Reading an antibody interface, edit by edit

The binder covers a patch of strands and adjoining loops on a coil-containing protein from an unclassified Caudoviricetes virus. The patch mixes hydrophobic side chains, exposed backbone and charged groups. All structures and outcomes here are computed predictions, untested in the laboratory.

Target sequence: MARTTVNTTDTYQEIAAGRCVITVIRSGRYYFNDVNLDANASLSYYKAGEQVVQTEAKPTFARGAGGTVIVDQEG

Starting antibody Fv: VH: QVQLVESGGGVVQPGRSLRLSCASSGFTVSNYFMHWVRQPPGKGLEWVAFIGTYLNVEYYSDSVKGRFTISRDNSKNTVYLQMNSLRAEDTALYYCARLAKGGDLTNTFDYWGQGTLVTVSS VL: EIVLTQSPSSLSASVQDRVTITCRASQVIDDELAWFQQKPGKAPKLLIYAASNLQSGVPSRFRGSGSGTDFTLTISSLQPEDFATYYCQQYEDIPYTFGGGTKVDIK

This is the structural model for those sequences.
């Protein structure tokens, strides 16, 4: 497992290339997307400590102004 | 009913190691974020570490990072805290606590154990 | 990390007094704040979550209020069983942090 810290913004960025666990560090509104970027997608509220799991070997993109997540990727 | 029971505390010299256990019942420990929180005698509460539900993702406070390891044995429904390179400032009553999930209670500590005392002294 | 500053650090009050305890956060935490009661020799007990929501089984004399950076726990009519130390705890940001505590002594 490789661990990175990502500060999210109001624009999408690739945060993981494959299977991963994303842990929300700062409560806030985020959108996580695995293949498509949709600038108009509705954001969901996540509390600090919540996890988003990517079980498929494909990239994950994230958007969330002022947010912070930790990404644990399978090596 | 939910129960958390810590054990493994004791008196040790600085630089030594201890392993704490949090034996859990009334729920499946792998379905919840499990935390360690400590309290030095006569002082306040300090969060120490958690272990998540998927891929055993764990996170540590800066004060213990690199020295402590949280882990889980699902077959025993038990969470552990391996404490290495112990220091006098690690002296505290160590609680395990369950993070609530679902609804408005999400991410609050809804159940705590009784604590196990760790004393680090020469 | 988010620092929580509780005030006062201790107080003495009579039965049926109104008691107010404050918790100030070093940065905005909206409503992700809990209050715990800890009696001597016991584990903390959750009283209030999400700043103002009363946990099941907690007497209605306990009330939480505030948002953002300034939060208050009020006991509207102090009872003998309310002798304890009270902690605020934020779960807006990891690491989770606790206030320094407020010890309430019954006169």
């Amino acid at each position: 497992m490789a661990r990175t810290t990502v500060n999210t913004t109001d624009t999408y960025q690739e945060i993981a290339a494959g299977r991963c666990v994303i842990t929300v560090i700062r409560s806030g509104r985020y959108y996580f997307n695995d293949v498509n970027l949709d600038a108009n997608a509705s954001l969901s509220y996540y509390k600090a400590g919540e996890q988003v799991v990517q079980t498929e070997a494909k990239p994950t993109f994230a958007r969330g102004a002022g947010g912070t997540v930790i990404v644990d990727q399978e090596g | 009913q939910v129960q958390l029971v810590e054990s493994g505390g004791g008196v040790v010299q600085p630089g030594r190691s201890l392993r704490l256990s949090c034996a859990s019942s009334g729920f499946t420990v792998s379905n919840y974020f499990m935390h360690w929180v400590r309290q030095p005698p006569g002082k306040g509460l300090e969060w120490v570490a958690f272990i998540g539900t998927y891929l055993n993702v764990e996170y540590y406070s800066d004060s213990v990072k690199g020295r402590f390891t949280i882990s889980r044995d699902n077959s025993k429904n038990t969470v552990y805290l391996q404490m290495n390179s112990l220091r006098a400032e690690d002296t505290a009553l160590y609680y395990c606590a369950r993070l609530a999930k679902g609804g408005d209670l999400t991410n609050t500590f809804d159940y705590w154990g009784q604590g196990t005392l760790v004393t680090v002294s020469s | 990390e988010i620092v929580l500053t509780q005030s006062p650090s201790s107080l003495s009050a009579s039965v049926q007094d109104r008691v107010t305890i404050t918790c100030r956060a070093s940065q905005v935490i909206d409503d992700e704040l809990a209050w715990f009661q800890q009696k001597p020799g016991k584990a903390p007990k959750l009283l209030i979550y999400a700043a103002s929501n009363l946990q099941s089984g907690v007497p209605s004399r306990f009330r939480g209020s505030g948002s953002g950076t300034d939060f208050t726990l009020t006991i509207s009519s102090l009872q003998p069983e309310d002798f304890a130390t009270y902690y605020c705890q934020q779960y807006e940001d990891i690491p989770y942090t606790f206030g320094g505590g407020t010890k309430v002594d019954i006169k």

Binder residues carry HC (heavy chain) or LC (light chain) and are numbered sequentially along each chain; residues without a prefix belong to the target. Each variant is built on and compared with the parent, the best design so far.

1. HC Asp104 in CDR-H3 grazes Lys47, while LC Tyr91 in CDR-L3 brushes Ser27 and Ala48. Does predicted binding rise after HC D104Q/LC Y91R? No, it stays about flat, and the parent is kept. Both new side chains graze Lys47, with LC Arg91 also brushing Ser27 and Ala48. Such glancing contacts probably contribute little.

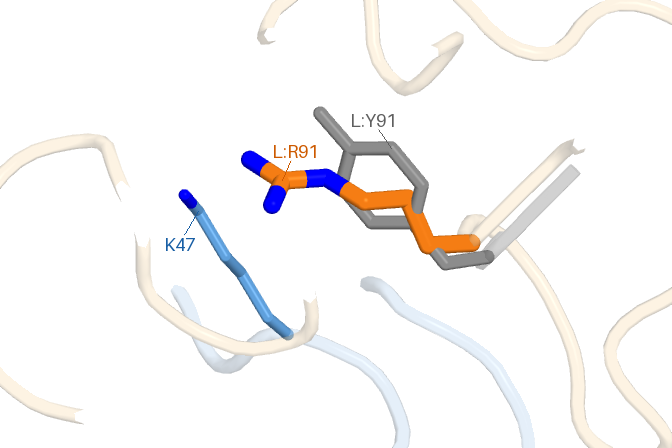
LC Y91R beside Lys47, with the old side chain gray, the new one orange and target residues blue. The close-ups each come from a single predicted structure, whose polar contacts are dashed; some don't hold up in repeat predictions, and the text doesn't count them.

2. LC Glu32 in CDR-L1 hydrogen-bonds to Tyr45 and rests against Lys47; LC Asp93 in CDR-L3 packs and forms a salt bridge with Arg26. Does LC E32Q/D93E reduce affinity for the target? No, predicted affinity increases, and this variant becomes the parent. LC Glu93 keeps the salt bridge without the packing, and LC Gln32 only skims Lys47. These thinner contacts do not explain the gain.

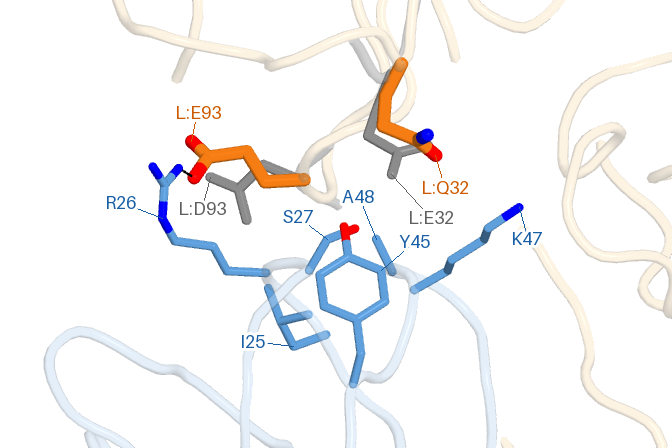
LC E32Q/D93E near Arg26, Tyr45 and Lys47.

3. HC Tyr54 in CDR-H2 lies against Val21 and Val53. Will HC Y54F let the binder engage more strongly? No, about as strongly in the model, so the parent stays. HC Phe54 covers the same valines, although the HC Asp104 backbone loses a hydrogen bond to Lys47. The ring seems to matter more than the hydroxyl on this hydrophobic patch.

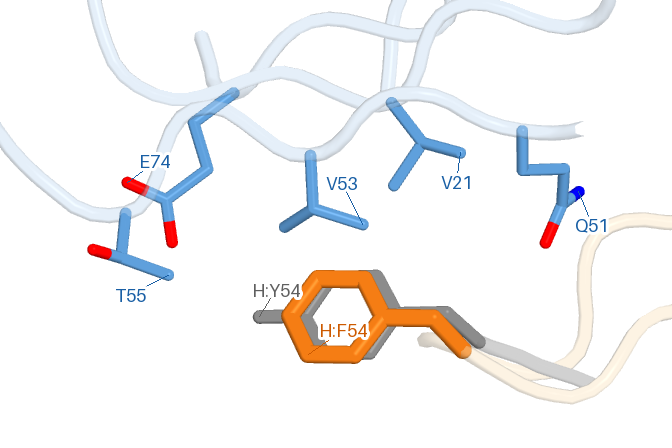
HC Y54F beside Val21 and Val53.

4. HC Gly52 in CDR-H2 lightly touches Gln51, and LC Tyr96 in CDR-L3 hydrogen-bonds to the Ala48 backbone. Does HC G52S/LC Y96K tend to improve or spoil binding? It tends to spoil predicted binding, and both edits are dropped. The variant has no reliable modelled position on the target. Removing the tyrosine's hydrogen bond or crowding the glycine's space could each be responsible.

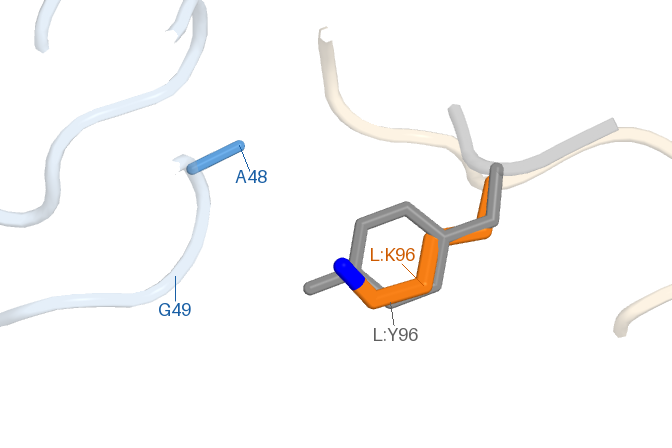
LC Y96K near Ala48 and Gly49.

5. HC Phe33 in CDR-H1 sits against Gly49 and Gln51. Does HC F33N leave binding unchanged? Yes, predicted binding is essentially unchanged, and the parent stands. HC Asn33 hydrogen-bonds to the Gly49 backbone, and the HC Thr53 backbone gains a bond to Gln51. The polar contacts may roughly repay the lost aromatic packing.

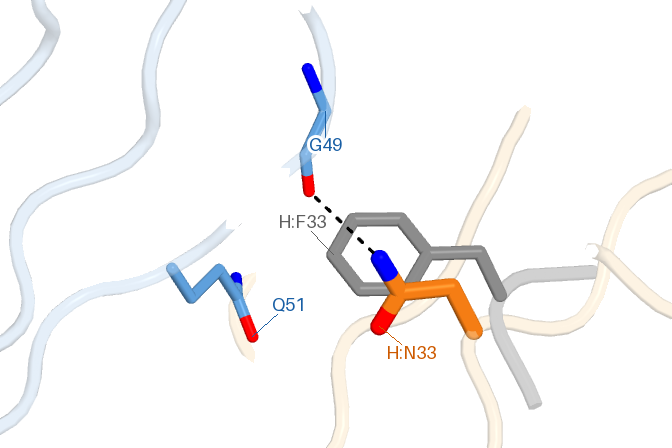
HC F33N beside Gly49 and Gln51.

6. HC Tyr59 in CDR-H2 covers Ile25 and Ile70, while LC Gln32 skims Lys47. Does predicted binding rise after HC Y59E/LC Q32Y? No, it falls sharply, and the variant is discarded. The model cannot place it with confidence. A carboxylate is a poor partner for two isoleucines, and a tyrosine may be too bulky at LC position 32, but the effects cannot be separated.

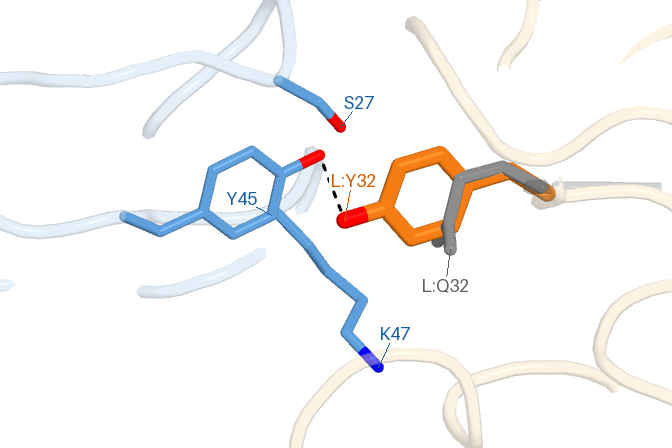
LC Q32Y near Ser27, Tyr45 and Lys47.

7. LC Glu92 in CDR-L3 uses its backbone to hydrogen-bond with Ser27. Does LC E92H reduce affinity? No, computed affinity increases, making this the new parent. LC His92 preserves the backbone bonds and also packs against Ser27, while LC Asp30 gains a hydrogen bond to Tyr45. The ring probably helps by adding contact around an existing backbone pairing.

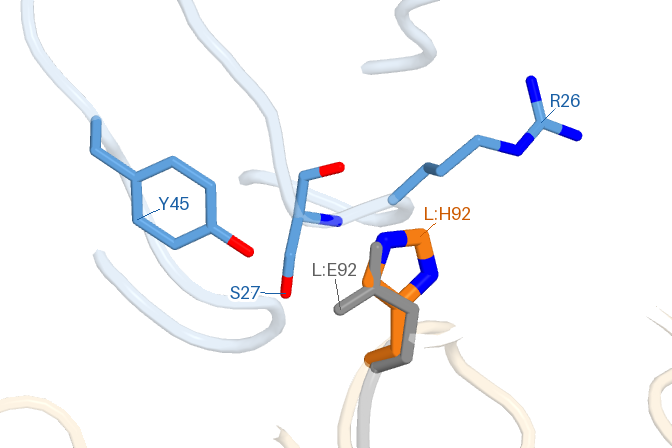
LC E92H with Arg26, Ser27 and Tyr45.

8. LC Tyr96 still hydrogen-bonds to the Ala48 backbone. Will LC Y96D let the binder engage more strongly? No, it is predicted to engage far less strongly, so the tyrosine stays. No dependable bound arrangement emerges. This lone edit shows that the position matters: aspartate probably cannot reach the backbone as tyrosine does, and it brings a charge into the interface.

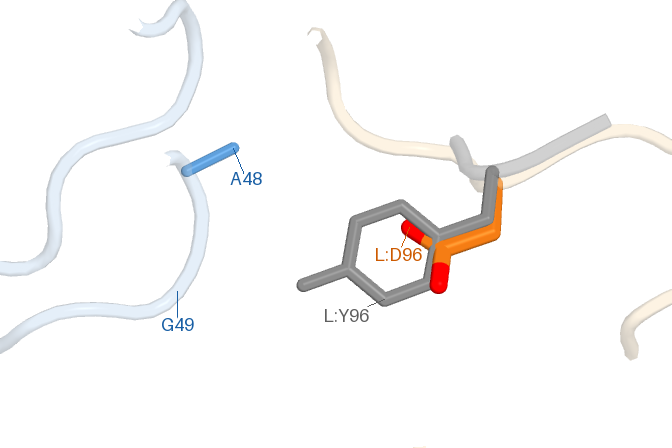
LC Y96D near Ala48 and Gly49.

9. In the current parent, LC Gln32 makes only light contact with Ser27, Tyr45 and Lys47. Does LC Q32V tend to improve or spoil binding? It tends to improve predicted binding and is carried forward. LC Val32 nestles against Tyr45 and Lys47; elsewhere, HC Leu55 gains packing with Glu74, and LC Tyr96 with Ala48. A compact nonpolar group plausibly suits the tyrosine ring and the lysine's hydrocarbon stem.

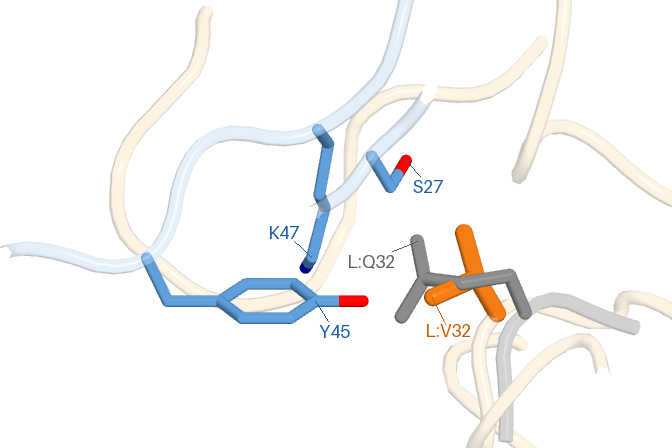
LC Q32V beside Tyr45 and Lys47.

10. HC Thr53 in CDR-H2 grazes Gln51, and LC Glu93 now both packs and forms a salt bridge with Arg26. Does HC T53I/LC E93D leave binding unchanged? No, modelled binding goes up, and the parent takes both edits. The HC Ile53 backbone hydrogen-bonds to Gln51, and the restored LC Asp93 keeps both Arg26 contacts. HC Tyr54 gains packing with Gln51 as HC Leu55 loses it with Glu74. A closer fit around Gln51 may help, though neither edit is isolated.

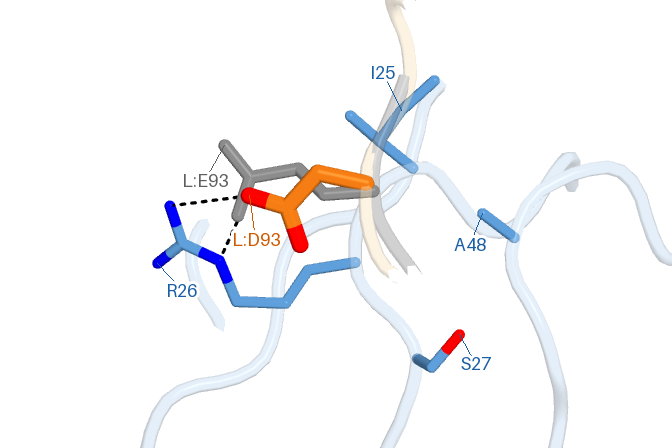
LC E93D beside Arg26 and Ser27.

11. HC Val57 in CDR-H2 rests on Val21 and Asp72, and LC Tyr96 holds the Ala48 backbone. Does predicted binding rise after HC V57F/LC Y96H? No, it falls, and the parent is retained. HC Phe57 lies against Arg3, Thr23 and Ile70 instead, while LC His96 loses the hydrogen bond and hardly reaches Ala48. Packing of LC Val32 with Tyr45 and of LC Tyr91 with Lys47 also disappears. Every variant replacing LC Tyr96 has fared worse, which suggests that loss contributes, though the larger HC side chain may too.

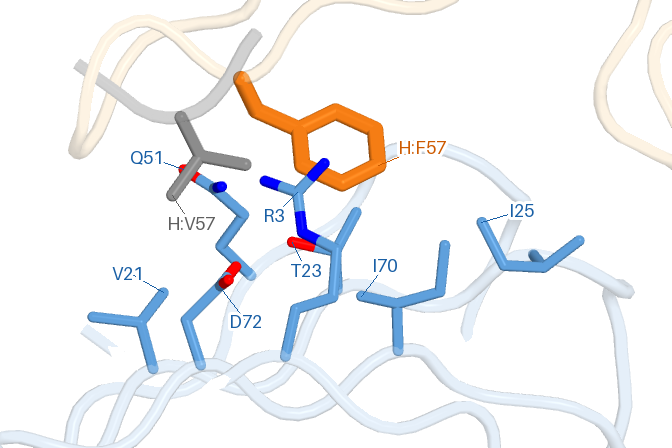
HC V57F among Arg3, Val21, Thr23, Ile70 and Asp72.

12. HC Phe33 still lies against Gly49 and Gln51, while HC Thr106 in CDR-H3 has no consistent target contact. Does HC F33N/T106S reduce affinity? No, predicted affinity increases, and this becomes the parent. HC Asn33 again bonds to the Gly49 backbone, and HC Ser106 finds no stable partner. Since HC F33N alone was neutral earlier, the gain may depend on the serine or on the intervening edits; the contacts leave this open.

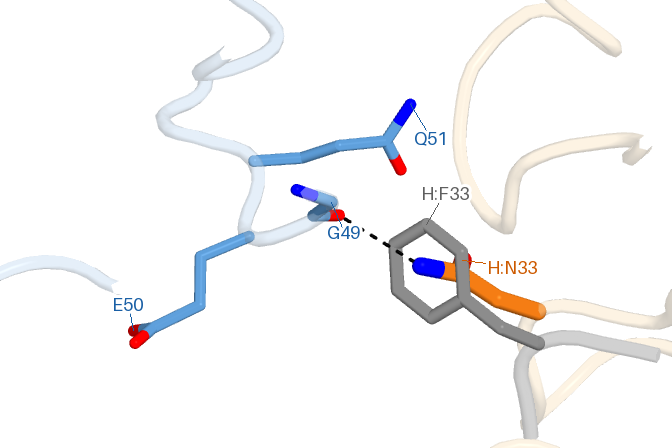
HC F33N with Gly49, Glu50 and Gln51.

13. HC Asn33 bonds to the Gly49 backbone, and HC Leu55 in CDR-H2 touches Met1, Val21 and, once again, Glu74. Will HC N33F/L55H let the binder engage more strongly? No, less strongly by prediction, so neither edit is kept. HC Phe33 trades the hydrogen bond for packing with Gly49 and Gln51, HC His55 keeps only Met1 and Val21, and HC Ile53 loses its backbone bond to Gln51. The lost bonds, or a more polar group on a greasy patch, could account for the decline.

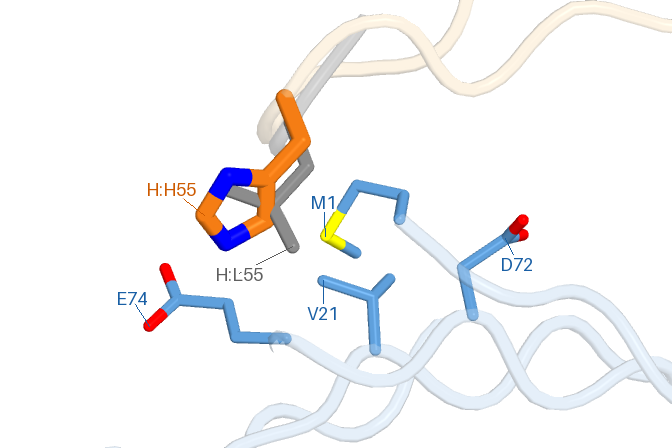
HC L55H near Met1, Val21 and Glu74.

14. LC Tyr91 now leans on Lys47, and LC Asp93 packs and pairs its charge with Arg26. Does LC Y91Q/D93E tend to improve or spoil binding? It tends to spoil predicted binding, leaving the parent in place. LC Gln91 gives up the Lys47 packing and bonds to Ser27 through its backbone; LC Glu93 retains only the salt bridge. The HC Ser106 backbone gains a bond to Lys47, while HC Tyr54 loses packing with Gln51. Reduced packing may be the cost, but LC D93E also appeared in an improved variant, so it cannot simply be blamed.

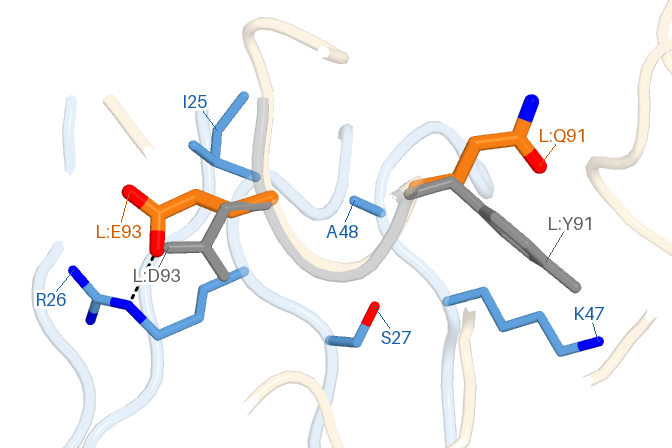
LC Y91Q/D93E near Arg26, Ser27 and Lys47.

15. HC Val57 rests on Val21 and Asp72, and HC Asn107 in CDR-H3 lies against Lys47. Does HC V57P/N107G leave binding unchanged? No, computed binding goes up, and both edits are adopted. HC Pro57 keeps the valine's partners, while HC Gly107 just brushes Ala48. HC Asn33 and HC Ile53 gain packing with Gln51 as HC Tyr54 loses it, and HC Ile53 also reaches Val53. Proline may stiffen one loop and glycine free another to settle, but their shares are unknown.

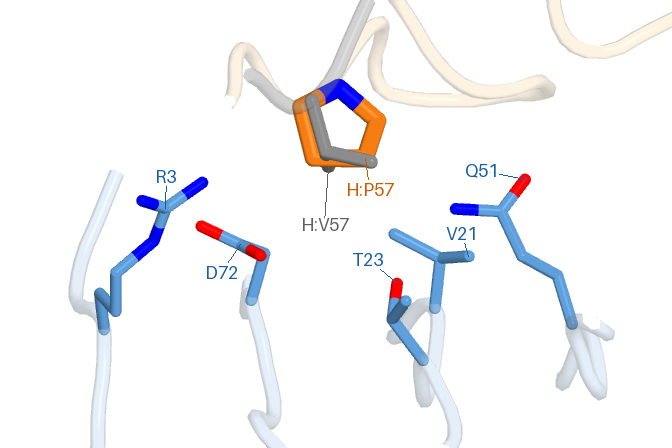
HC V57P beside Val21 and Asp72.

This last variant is the best overall, with a confidently modelled interface and far better predicted binding than the start. It carries HC F33N/T53I/V57P/T106S/N107G and LC E32V/E92H.

Final design: VH: QVQLVESGGGVVQPGRSLRLSCASSGFTVSNYNMHWVRQPPGKGLEWVAFIGIYLNPEYYSDSVKGRFTISRDNSKNTVYLQMNSLRAEDTALYYCARLAKGGDLSGTFDYWGQGTLVTVSS VL: EIVLTQSPSSLSASVQDRVTITCRASQVIDDVLAWFQQKPGKAPKLLIYAASNLQSGVPSRFRGSGSGTDFTLTISSLQPEDFATYYCQQYHDIPYTFGGGTKVDIK

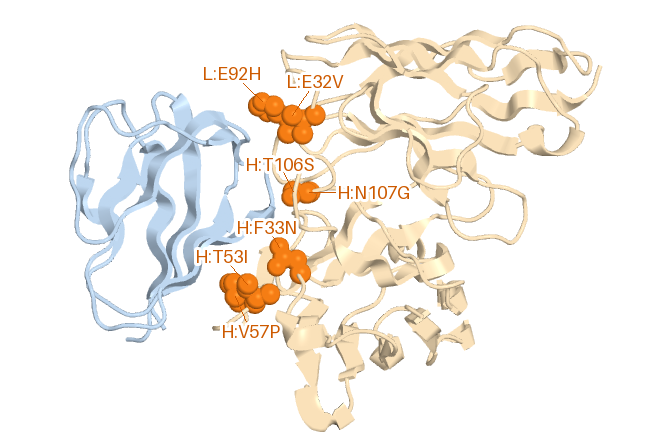
The final complex, with the target pale blue, the binder pale orange and side chains that differ from the start as orange spheres.

Against this target, the predictions favor gripping exposed backbone: LC Tyr96 bonds to Ala48, HC Asn33 to Gly49, and the LC His92 and LC Ile94 backbones pair with Ser27 and Ile25. Around these, they favor an acid at LC position 93 for Arg26, a compact nonpolar residue at LC position 32 for Tyr45 and Lys47, and LC Tyr91 against Lys47. The hydrophobic stretch of Met1, Val21, Val53 and Ile70 suits CDR-H2 with isoleucine at HC position 53, aromatic rings at 54 and 59, leucine at 55 and a compact residue at 57. Small residues at HC positions 106 and 107 accompany gains, though only in paired edits.

The clearest thing to avoid is replacing LC Tyr96. On weaker evidence from paired edits, the predictions also disfavor a charge at HC position 59, histidine at HC position 55, and bulky rings at HC position 57 or LC position 32.